# Side-chain swaps in an antibody Fv against TrpR YerC/YecD

The target is TrpR YerC/YecD from Coriobacteriia: MTVAGEKNDELGRLLEALCSLETTEEARALLADLCTPREVEDLSQRLEVARMLAAGASYADVSRTTGASSTTVSRVSKCLNGEKGGYRMVLSRLGE

The starting Fv, numbered sequentially along each chain: VH: QVQLQESGPGLVKPSQTLSLTCSFSGFSLTNPSIAIGWIRQPSGKGLEWLAYILQSDIGYYNPSLKSRLTISKDTSKNQVSLKITSVTAADTAVYFCARIAFGSFDYWGQGTLVTVSS VL: DIQMTQSTSSLSASVGDRVTITCRASQRVDNNLAWYQQKPGKAVKLLIYYASYLESGVPSRFSGSGSGTDYTLTISSLQQEDFATYFCQQNYDGRSTFGQGTKLEIK

Computed backbone of the complex, before any changes:
């Protein structure tokens, strides 16, 4: 089975690498190699912002609890409710 | 098979404290992406939101009632409780609990009637 | 605090009609708006979330639209089971408010 039709092979390779992960230890190892510690913190923060917003937390409480700027909270809120659905999909799976 | 069920006293005398319990199944409050809230409806009237509580124990309250409301949870028992102090006849209503997911109340209990009468 | 106004408290219609129900917010809610259906003796049912997304299991004749402060629920071809009371609700920034409700009655 070929991975045909990928126009950006670099992005496509990253997506395939992410989908190949089977455990949190594998995910930790890959993130540790791909990302700086700050980048991992930022990704973790955005996911926590999305979790709190999904439960109905106020923007002020999200910002205070996570340390995220108001700009970050607003951007995550738009993505959480947006057409791509990545946060909704993952948060629904992890909550089950 | 998400289910929520309200329980309450049925009848409460004026000036007393009304205590309500929401028991739920098919999900857990260990999930930080959901919350449980309370809504009431006086006979022949609209829906009035009262409060909701996050997994982190942060509570949000209707500001017109905030001084009289306390919401709490017991995650190990899958229960959320609401207390309303100093009740009057204006607090007579059907009380619903409901789950919040992604900004909306996606599952509701069937409601329990509470009457405040001397 | 954000007030939600449903200017029509009661609306009469016949099976097959196209019906719209309006909801106005006292300030912008950035599409953080839901629609609910209530029938006597039944649990309240979520129909529409985030102004325009249809909840799973809700018939496609229901749709939501609007932005800013003005929102609508539309039933494209009214069915017998759609006679109920409809509420809008905002959940912006840690608060929740419901409109007063619009009762949809058989003509």
């Amino acid at each position: 089975m070929t991975v045909a039709g990928e126009k950006n092979d670099e992005l496509g390779r990253l997506l395939e690498a992410l989908c190949s992960l089977e455990t949190t230890e594998e995910a930790r190892a890959l993130l540790a190699d791909l990302c700086t510690p700050r980048e991992v913190e930022d990704l973790s923060q955005r996911l926590e912002v999305a979790r709190m917003l999904a439960a109905g937390a106020s923007y002020a409480d999200v910002s205070r609890t996570t340390g995220a700027s108001s700009t970050t909270v607003s951007r995550v809120s738009k993505c959480l409710n947006g057409e791509k659905g990545g946060y909704r999909m993952v948060l629904s799976r992890l909550g089950e | 098979q998400v289910q929520l069920q309200e329980s309450g006293p049925g009848l409460v005398k004026p000036s007393q404290t009304l205590s309500l319990t929401c028991s739920f199944s098919g999900f857990s409050l260990t999930n930080p992406s959901i919350a449980i809230g309370w809504i009431r409806q006086p006979s022949g009237k609209g829906l009035e939101w009262l409060a909701y509580i996050l997994q982190s124990d942060i509570g949000y309250y209707n500001p017109s009632l905030k001084s009289r409301l306390t919401i709490s949870k017991d995650t190990s028992k899958n229960q959320v409780s609401l207390k309303i102090t100093s009740v009057t006849a204006a607090d007579t209503a059907v009380y619903f609990c409901a789950r919040i997911a992604f900004g909306s109340f996606d599952y509701w209990g069937q409601g329990t009637l509470v009457t405040v009468s001397s | 605090d954000i007030q939600m106004t449903q200017s029509t408290s009661s609306l009469s219609a016949s099976v097959g009609d196209r019906v719209t129900i309006t909801c106005r917010a006292s300030q912008r809610v950035d599409n953080n708006l839901a629609w609910y259906q209530q029938k006597p003796g039944k649990a309240v049912k979520l129909l529409i979330y985030y102004a325009s997304y249809l909840e799973s299991g809700v018939p496609s004749r229901f749709s939501g639209s609007g932005s800013g402060t003005d929102y609508t629920l539309t039933i494209s071809s009214l069915q017998q089971e759609d006679f109920a009371t409809y509420f809008c609700q905002q959940n912006y920034d840690g608060r929740s408010t419901f409109g007063q409700g619009t009762k949809l009655e058989i003509k």

Every structure and effect on binding described here comes from computation, not experiment.

## 1. Heavy-chain Ile34

Leucine in place of heavy-chain Ile34 leaves predicted binding about the same, and the starting Fv remains the working design. Both isomers only graze target Ala55. A backbone hydrogen bond appears between heavy-chain Gly103 and target Ala54, without evident benefit.

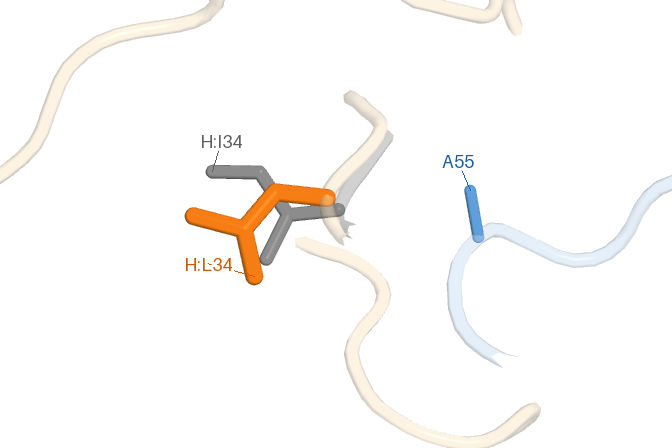
Leucine (orange) in place of heavy-chain Ile34 (gray), with target Ala55 (blue). In every panel, a dashed line is a polar contact in that particular model; the text goes by what most predictions agree on, which may be fewer bonds.

## 2. Heavy-chain Ile34 and Gln55

Leucine in place of heavy-chain Ile34, together with serine in place of heavy-chain Gln55, gives a better predicted binder, and both swaps enter the working design. Neither residue at heavy-chain position 55 holds a steady target contact, although light-chain Tyr53 gains a hydrogen bond to the backbone of target Asn81. Since leucine alone is neutral, the serine or the pairing probably helps indirectly.

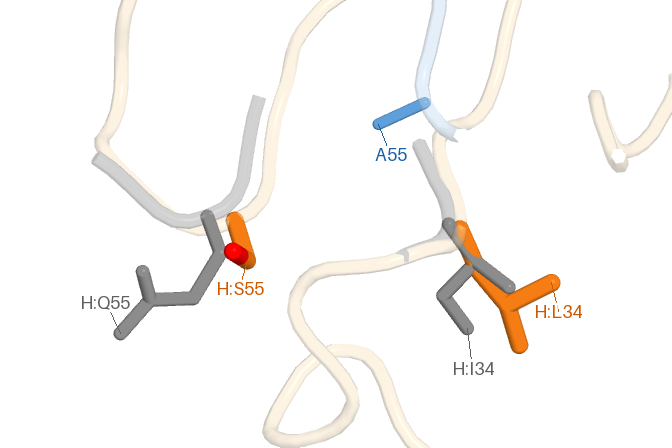
Leucine and serine in place of heavy-chain Ile34 and Gln55, with target Ala55.

## 3. Heavy-chain Ser33 and light-chain Asn32

With threonine in place of heavy-chain Ser33 and aspartate in place of light-chain Asn32, the mutant is far less likely to bind, by the model. In the working design, Ser33 shares a backbone hydrogen bond with target Ala55, and Asn32 brushes target Asn81. The mutant cannot be placed reliably, so the branched threonine, the new charge or both could be responsible.

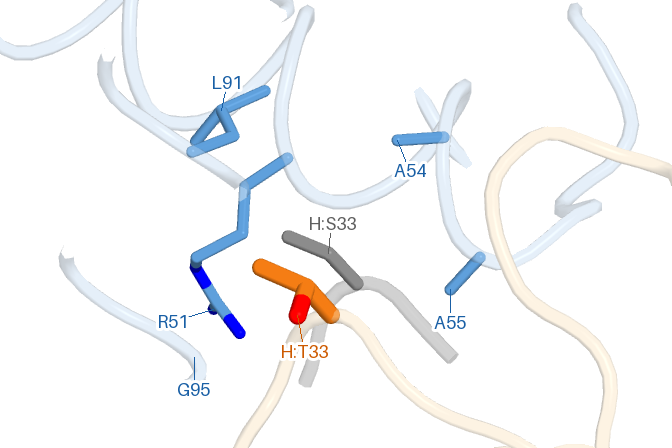
Threonine in place of heavy-chain Ser33, with target Arg51, Ala54 and Ala55.

## 4. Heavy-chain Leu34

Tryptophan in place of heavy-chain Leu34 is expected to reduce affinity sharply. Leucine hardly reaches target Ala55, so there is little direct contact to lose. The bulky indole may disturb the loop, but the modelled complex is too uncertain to confirm this.

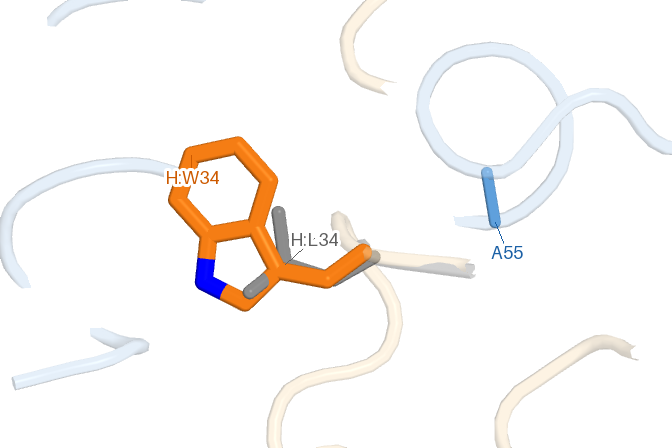
Tryptophan in place of heavy-chain Leu34, laid onto the working design's pose, with target Ala55.

## 5. Heavy-chain Tyr60

Tryptophan in place of heavy-chain Tyr60 makes a much poorer predicted binder. The tyrosine lies against target Ala57, Ser58 and Asp61, hydrogen bonding to Asp61 and the Ser58 backbone. The mutant has no dependable binding geometry, which suggests that a larger ring without the hydroxyl cannot reproduce this fit.

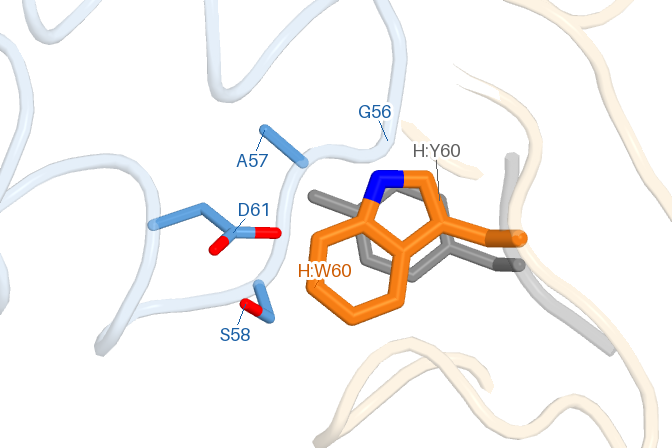
Tryptophan in place of heavy-chain Tyr60, laid onto the working design's pose, with target Ala57, Ser58 and Asp61.

## 6. Heavy-chain Ser33

Tyrosine in place of heavy-chain Ser33 is predicted to destabilize the complex severely. Serine's backbone hydrogen bond with target Ala55 brings the main chains close, perhaps leaving no room for a ring. The mutant's own contacts are unresolved.

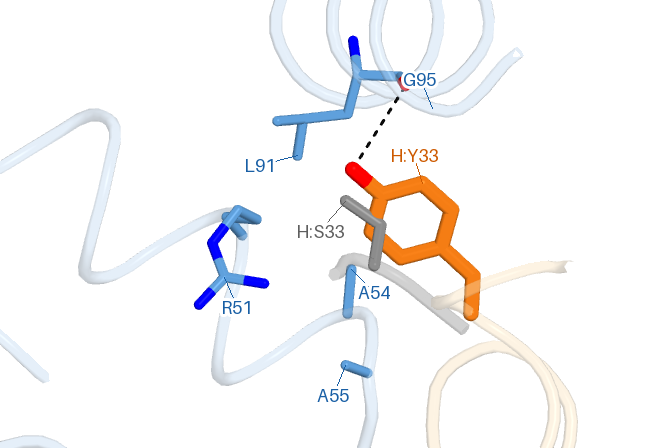
Tyrosine in place of heavy-chain Ser33, with target Arg51, Ala54 and Ala55.

## 7. Light-chain Asn32

The mutant with leucine in place of light-chain Asn32 is expected to be a much stronger binder and becomes the working design. Like asparagine, leucine only skims target Asn81, though it also brushes target Tyr59.

More changes around it. Light-chain Asp30 gains a backbone hydrogen bond to target Asn81, and light-chain Tyr50 settles against target Leu80 and Arg88 as light-chain Tyr49 eases away from that arginine. The nonpolar side chain may therefore help by seating its neighbors better.

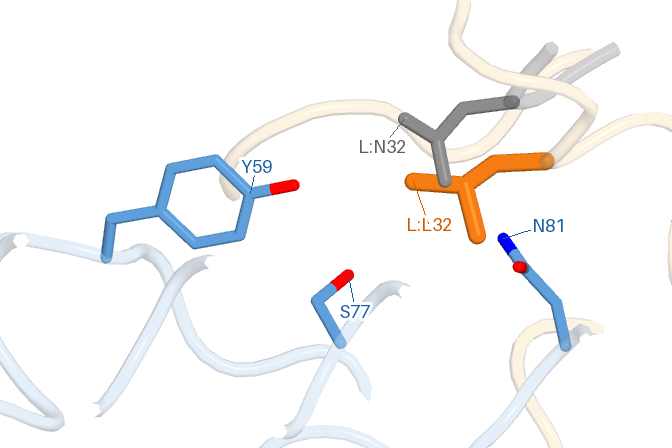
Leucine in place of light-chain Asn32, with target Tyr59, Ser77 and Asn81.

## 8. Light-chain Val29

Isoleucine in place of light-chain Val29 is expected to reduce affinity. Neither residue steadily meets the target, yet the light chain reverts to its earlier arrangement: Asp30 loses its bond to target Asn81, Tyr50 leaves target Leu80 and Arg88, and Tyr49 returns to the arginine. The extra carbon plausibly shifts the loop from within.

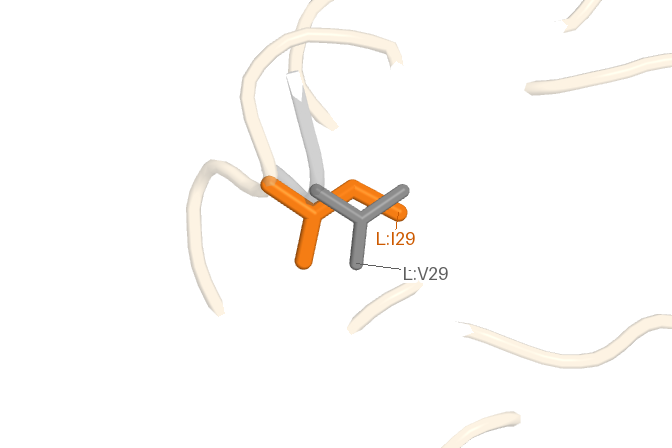
Isoleucine in place of light-chain Val29, with no target residue near enough to draw.

## 9. Light-chain Tyr53

Serine in place of light-chain Tyr53 yields a poorer predicted binder. Tyrosine rests against target Arg88 and hydrogen bonds to the backbone of target Gly82, and serine appears too short for either role. Light-chain Asp30 and Tyr50 also lose their recently gained contacts.

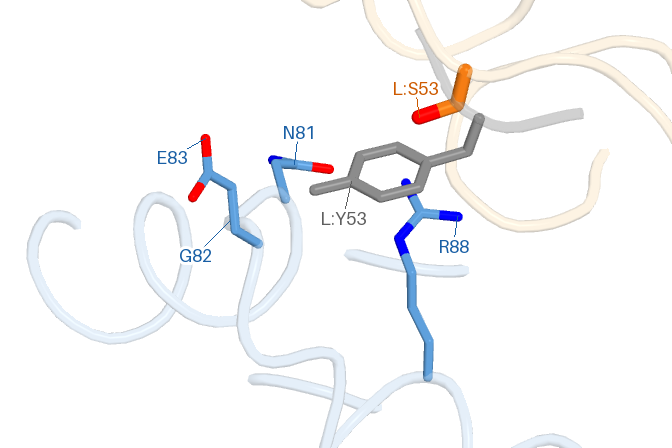
Serine in place of light-chain Tyr53, with target Asn81, Gly82, Glu83 and Arg88.

## 10. Heavy-chain Asn31 and Ala35

Glutamine in place of heavy-chain Asn31, with methionine in place of heavy-chain Ala35, makes binding far less likely, by the model. Asn31 ordinarily lies against target Gly95, and Ala35 against target Ala55. Longer side chains could crowd either spot, but the mutant has no trustworthy placement and the two effects cannot be separated.

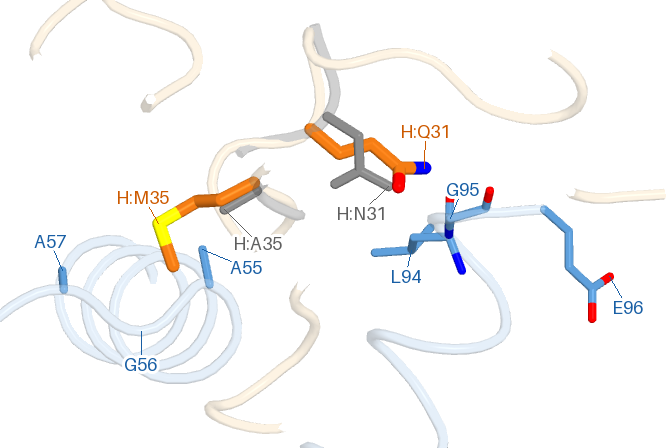
Glutamine and methionine in place of heavy-chain Asn31 and Ala35, laid onto the working design's pose, with target Ala55 and Gly95.

## 11. Light-chain Asp30

With tyrosine in place of light-chain Asp30, the Fv is expected to be a much weaker binder. Aspartate's link to target Asn81 is a backbone hydrogen bond, which tyrosine could in principle keep. The contacts thus leave the loss unexplained, and the mutant's position on the target is uncertain.

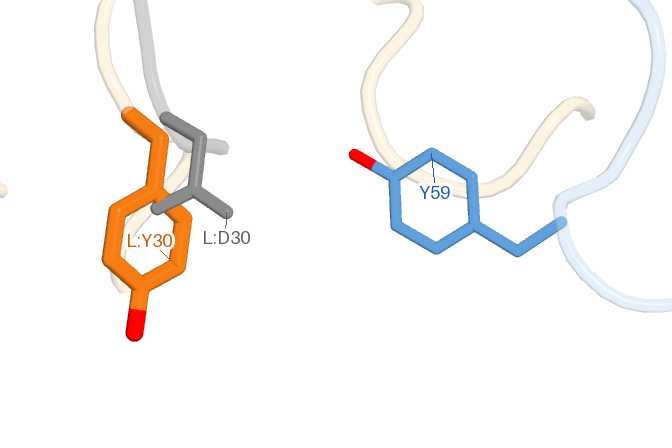
Tyrosine in place of light-chain Asp30, laid onto the working design's pose, with target Tyr59.

## 12. Light-chain Tyr49

Aspartate in place of light-chain Tyr49, a framework residue, is predicted to destabilize the complex. Where tyrosine only grazes target Arg88, aspartate forms a salt bridge. However, light-chain Tyr50 leaves target Leu80 and Arg88, and light-chain Asp30 loses its bond to target Asn81. The charge pair apparently does not repay these losses.

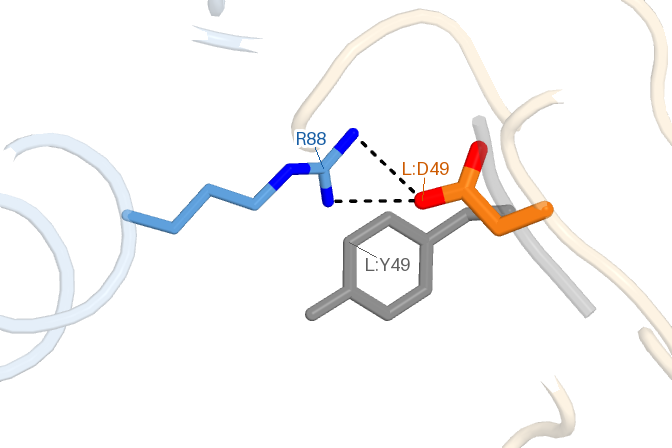
Aspartate in place of light-chain Tyr49, with target Arg88.

## 13. Heavy-chain Pro32 and light-chain Tyr53

Glutamate in place of heavy-chain Pro32 and glutamine in place of light-chain Tyr53 together give a poorer predicted binder. Glutamate keeps proline's contact with target Arg51 but brings a like charge near target Glu48. Glutamine merely brushes target Asn81 and Glu83, giving up tyrosine's hold on target Gly82 and Arg88. Elsewhere, heavy-chain Ile100 parts from target Ala55, among other shifts. Either swap could contribute.

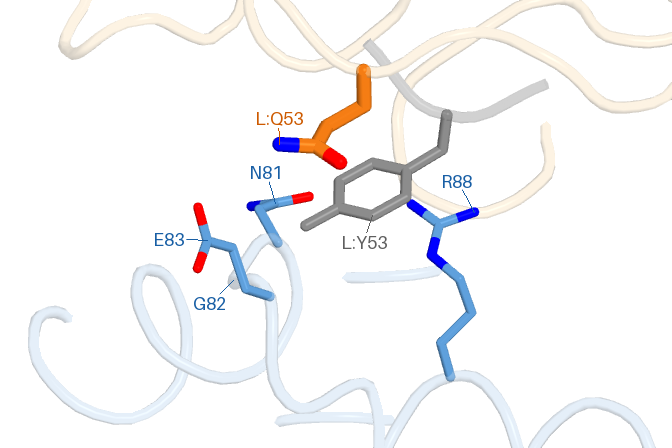
Glutamine in place of light-chain Tyr53, with target Asn81, Gly82, Glu83 and Arg88.

## 14. Heavy-chain Leu34

Tryptophan in place of heavy-chain Leu34, now in a design carrying light-chain Leu32, is again expected to reduce affinity, though less severely. This time the complex can be modelled, and tryptophan touches target Ala55 as lightly as leucine does. The contacts do not explain the cost, which may arise within the antibody.

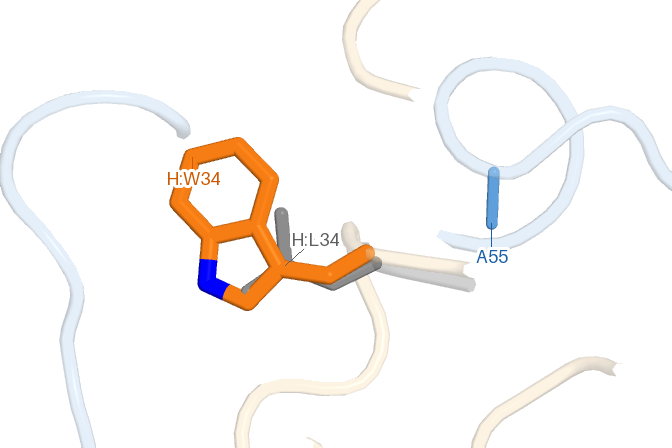
Tryptophan in place of heavy-chain Leu34, with target Ala55.

## 15. Heavy-chain Gly103

Alanine in place of heavy-chain Gly103 is expected to enhance affinity and joins the working design. The backbone hydrogen bond with target Ala54 persists, while heavy-chain Asn31 gains a hydrogen bond to the backbone of target Gly95 and heavy-chain Ser33 meets target Arg51. Alanine allows fewer backbone conformations than glycine, so it may steady CDR-H3 in its bound shape.

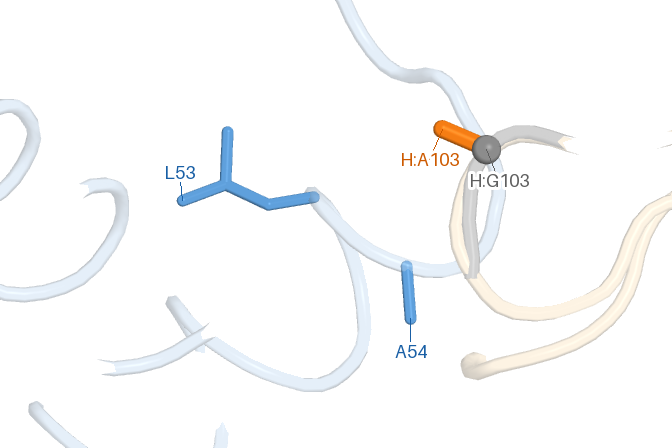
Alanine in place of heavy-chain Gly103, with target Leu53 and Ala54.

## 16. Heavy-chain Asn31

With aspartate in place of heavy-chain Asn31, the mutant is about as likely to bind, by the model, and the swap is not kept. Asparagine's hydrogen bond and close contact with target Gly95 give way to glancing contacts with target Arg51 and Gly95. That bond may be worth little, or attraction to the arginine may offset its loss.

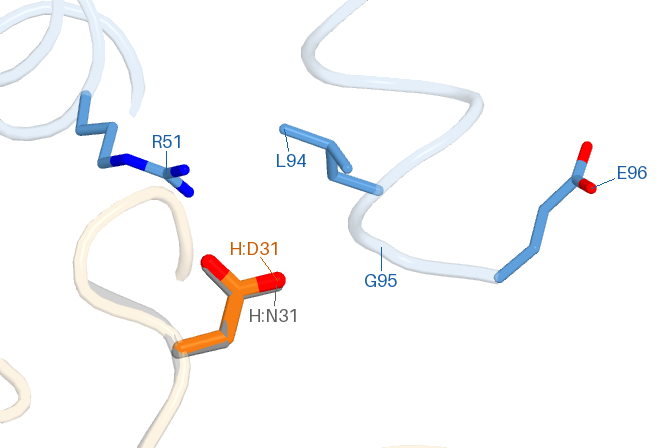
Aspartate in place of heavy-chain Asn31, with target Arg51, Leu94, Gly95 and Glu96.

## What the target asks of a binder

The best design of the series carries heavy-chain Leu34, Ser55 and Ala103 with light-chain Leu32, and is a far better predicted binder than the start: VH: QVQLQESGPGLVKPSQTLSLTCSFSGFSLTNPSLAIGWIRQPSGKGLEWLAYILSSDIGYYNPSLKSRLTISKDTSKNQVSLKITSVTAADTAVYFCARIAFASFDYWGQGTLVTVSS VL: DIQMTQSTSSLSASVGDRVTITCRASQRVDNLLAWYQQKPGKAVKLLIYYASYLESGVPSRFSGSGSGTDYTLTISSLQQEDFATYFCQQNYDGRSTFGQGTKLEIK

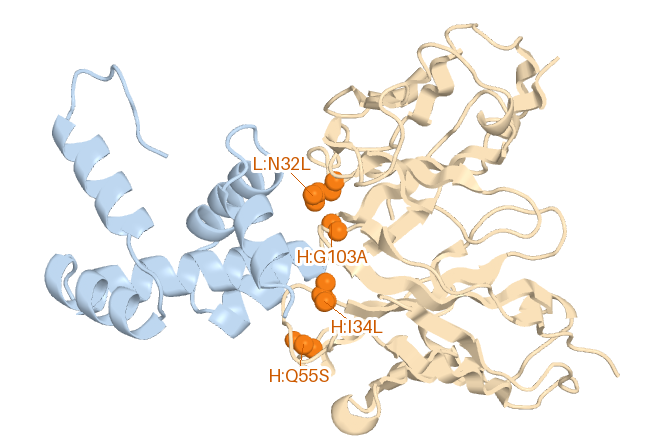
The final complex, with the target pale blue, the binder pale orange and the side chains that differ from the start as orange spheres.

The predictions favor close backbone recognition of the target from Ala54 to Tyr59. Heavy-chain Phe102 and Ala103 hydrogen bond to target Ala54, heavy-chain Tyr52 and Tyr60 to target Gly56 and Ser58, and light-chain Asp93 to target Tyr59. Aromatic residues supply much of the packing. Heavy-chain Phe102, never varied here, meets target Leu80, Arg88 and Leu91, while light-chain Tyr50 and Tyr53 engage target Asn81 and Arg88.

Among the residues tried, the model prefers tyrosine, with both ring and hydroxyl, at heavy-chain 60 and light-chain 53. It also prefers a small serine at heavy-chain 33, alanine over glycine at heavy-chain 103, and a nonpolar leucine at light-chain 32.

The predictions argue against large rings at heavy-chain 33 and 34 or light-chain 30, and against extra bulk at light-chain 29. They also disfavor an aspartate at light-chain 49, whose salt bridge to target Arg88 comes at the expense of the neighboring contacts.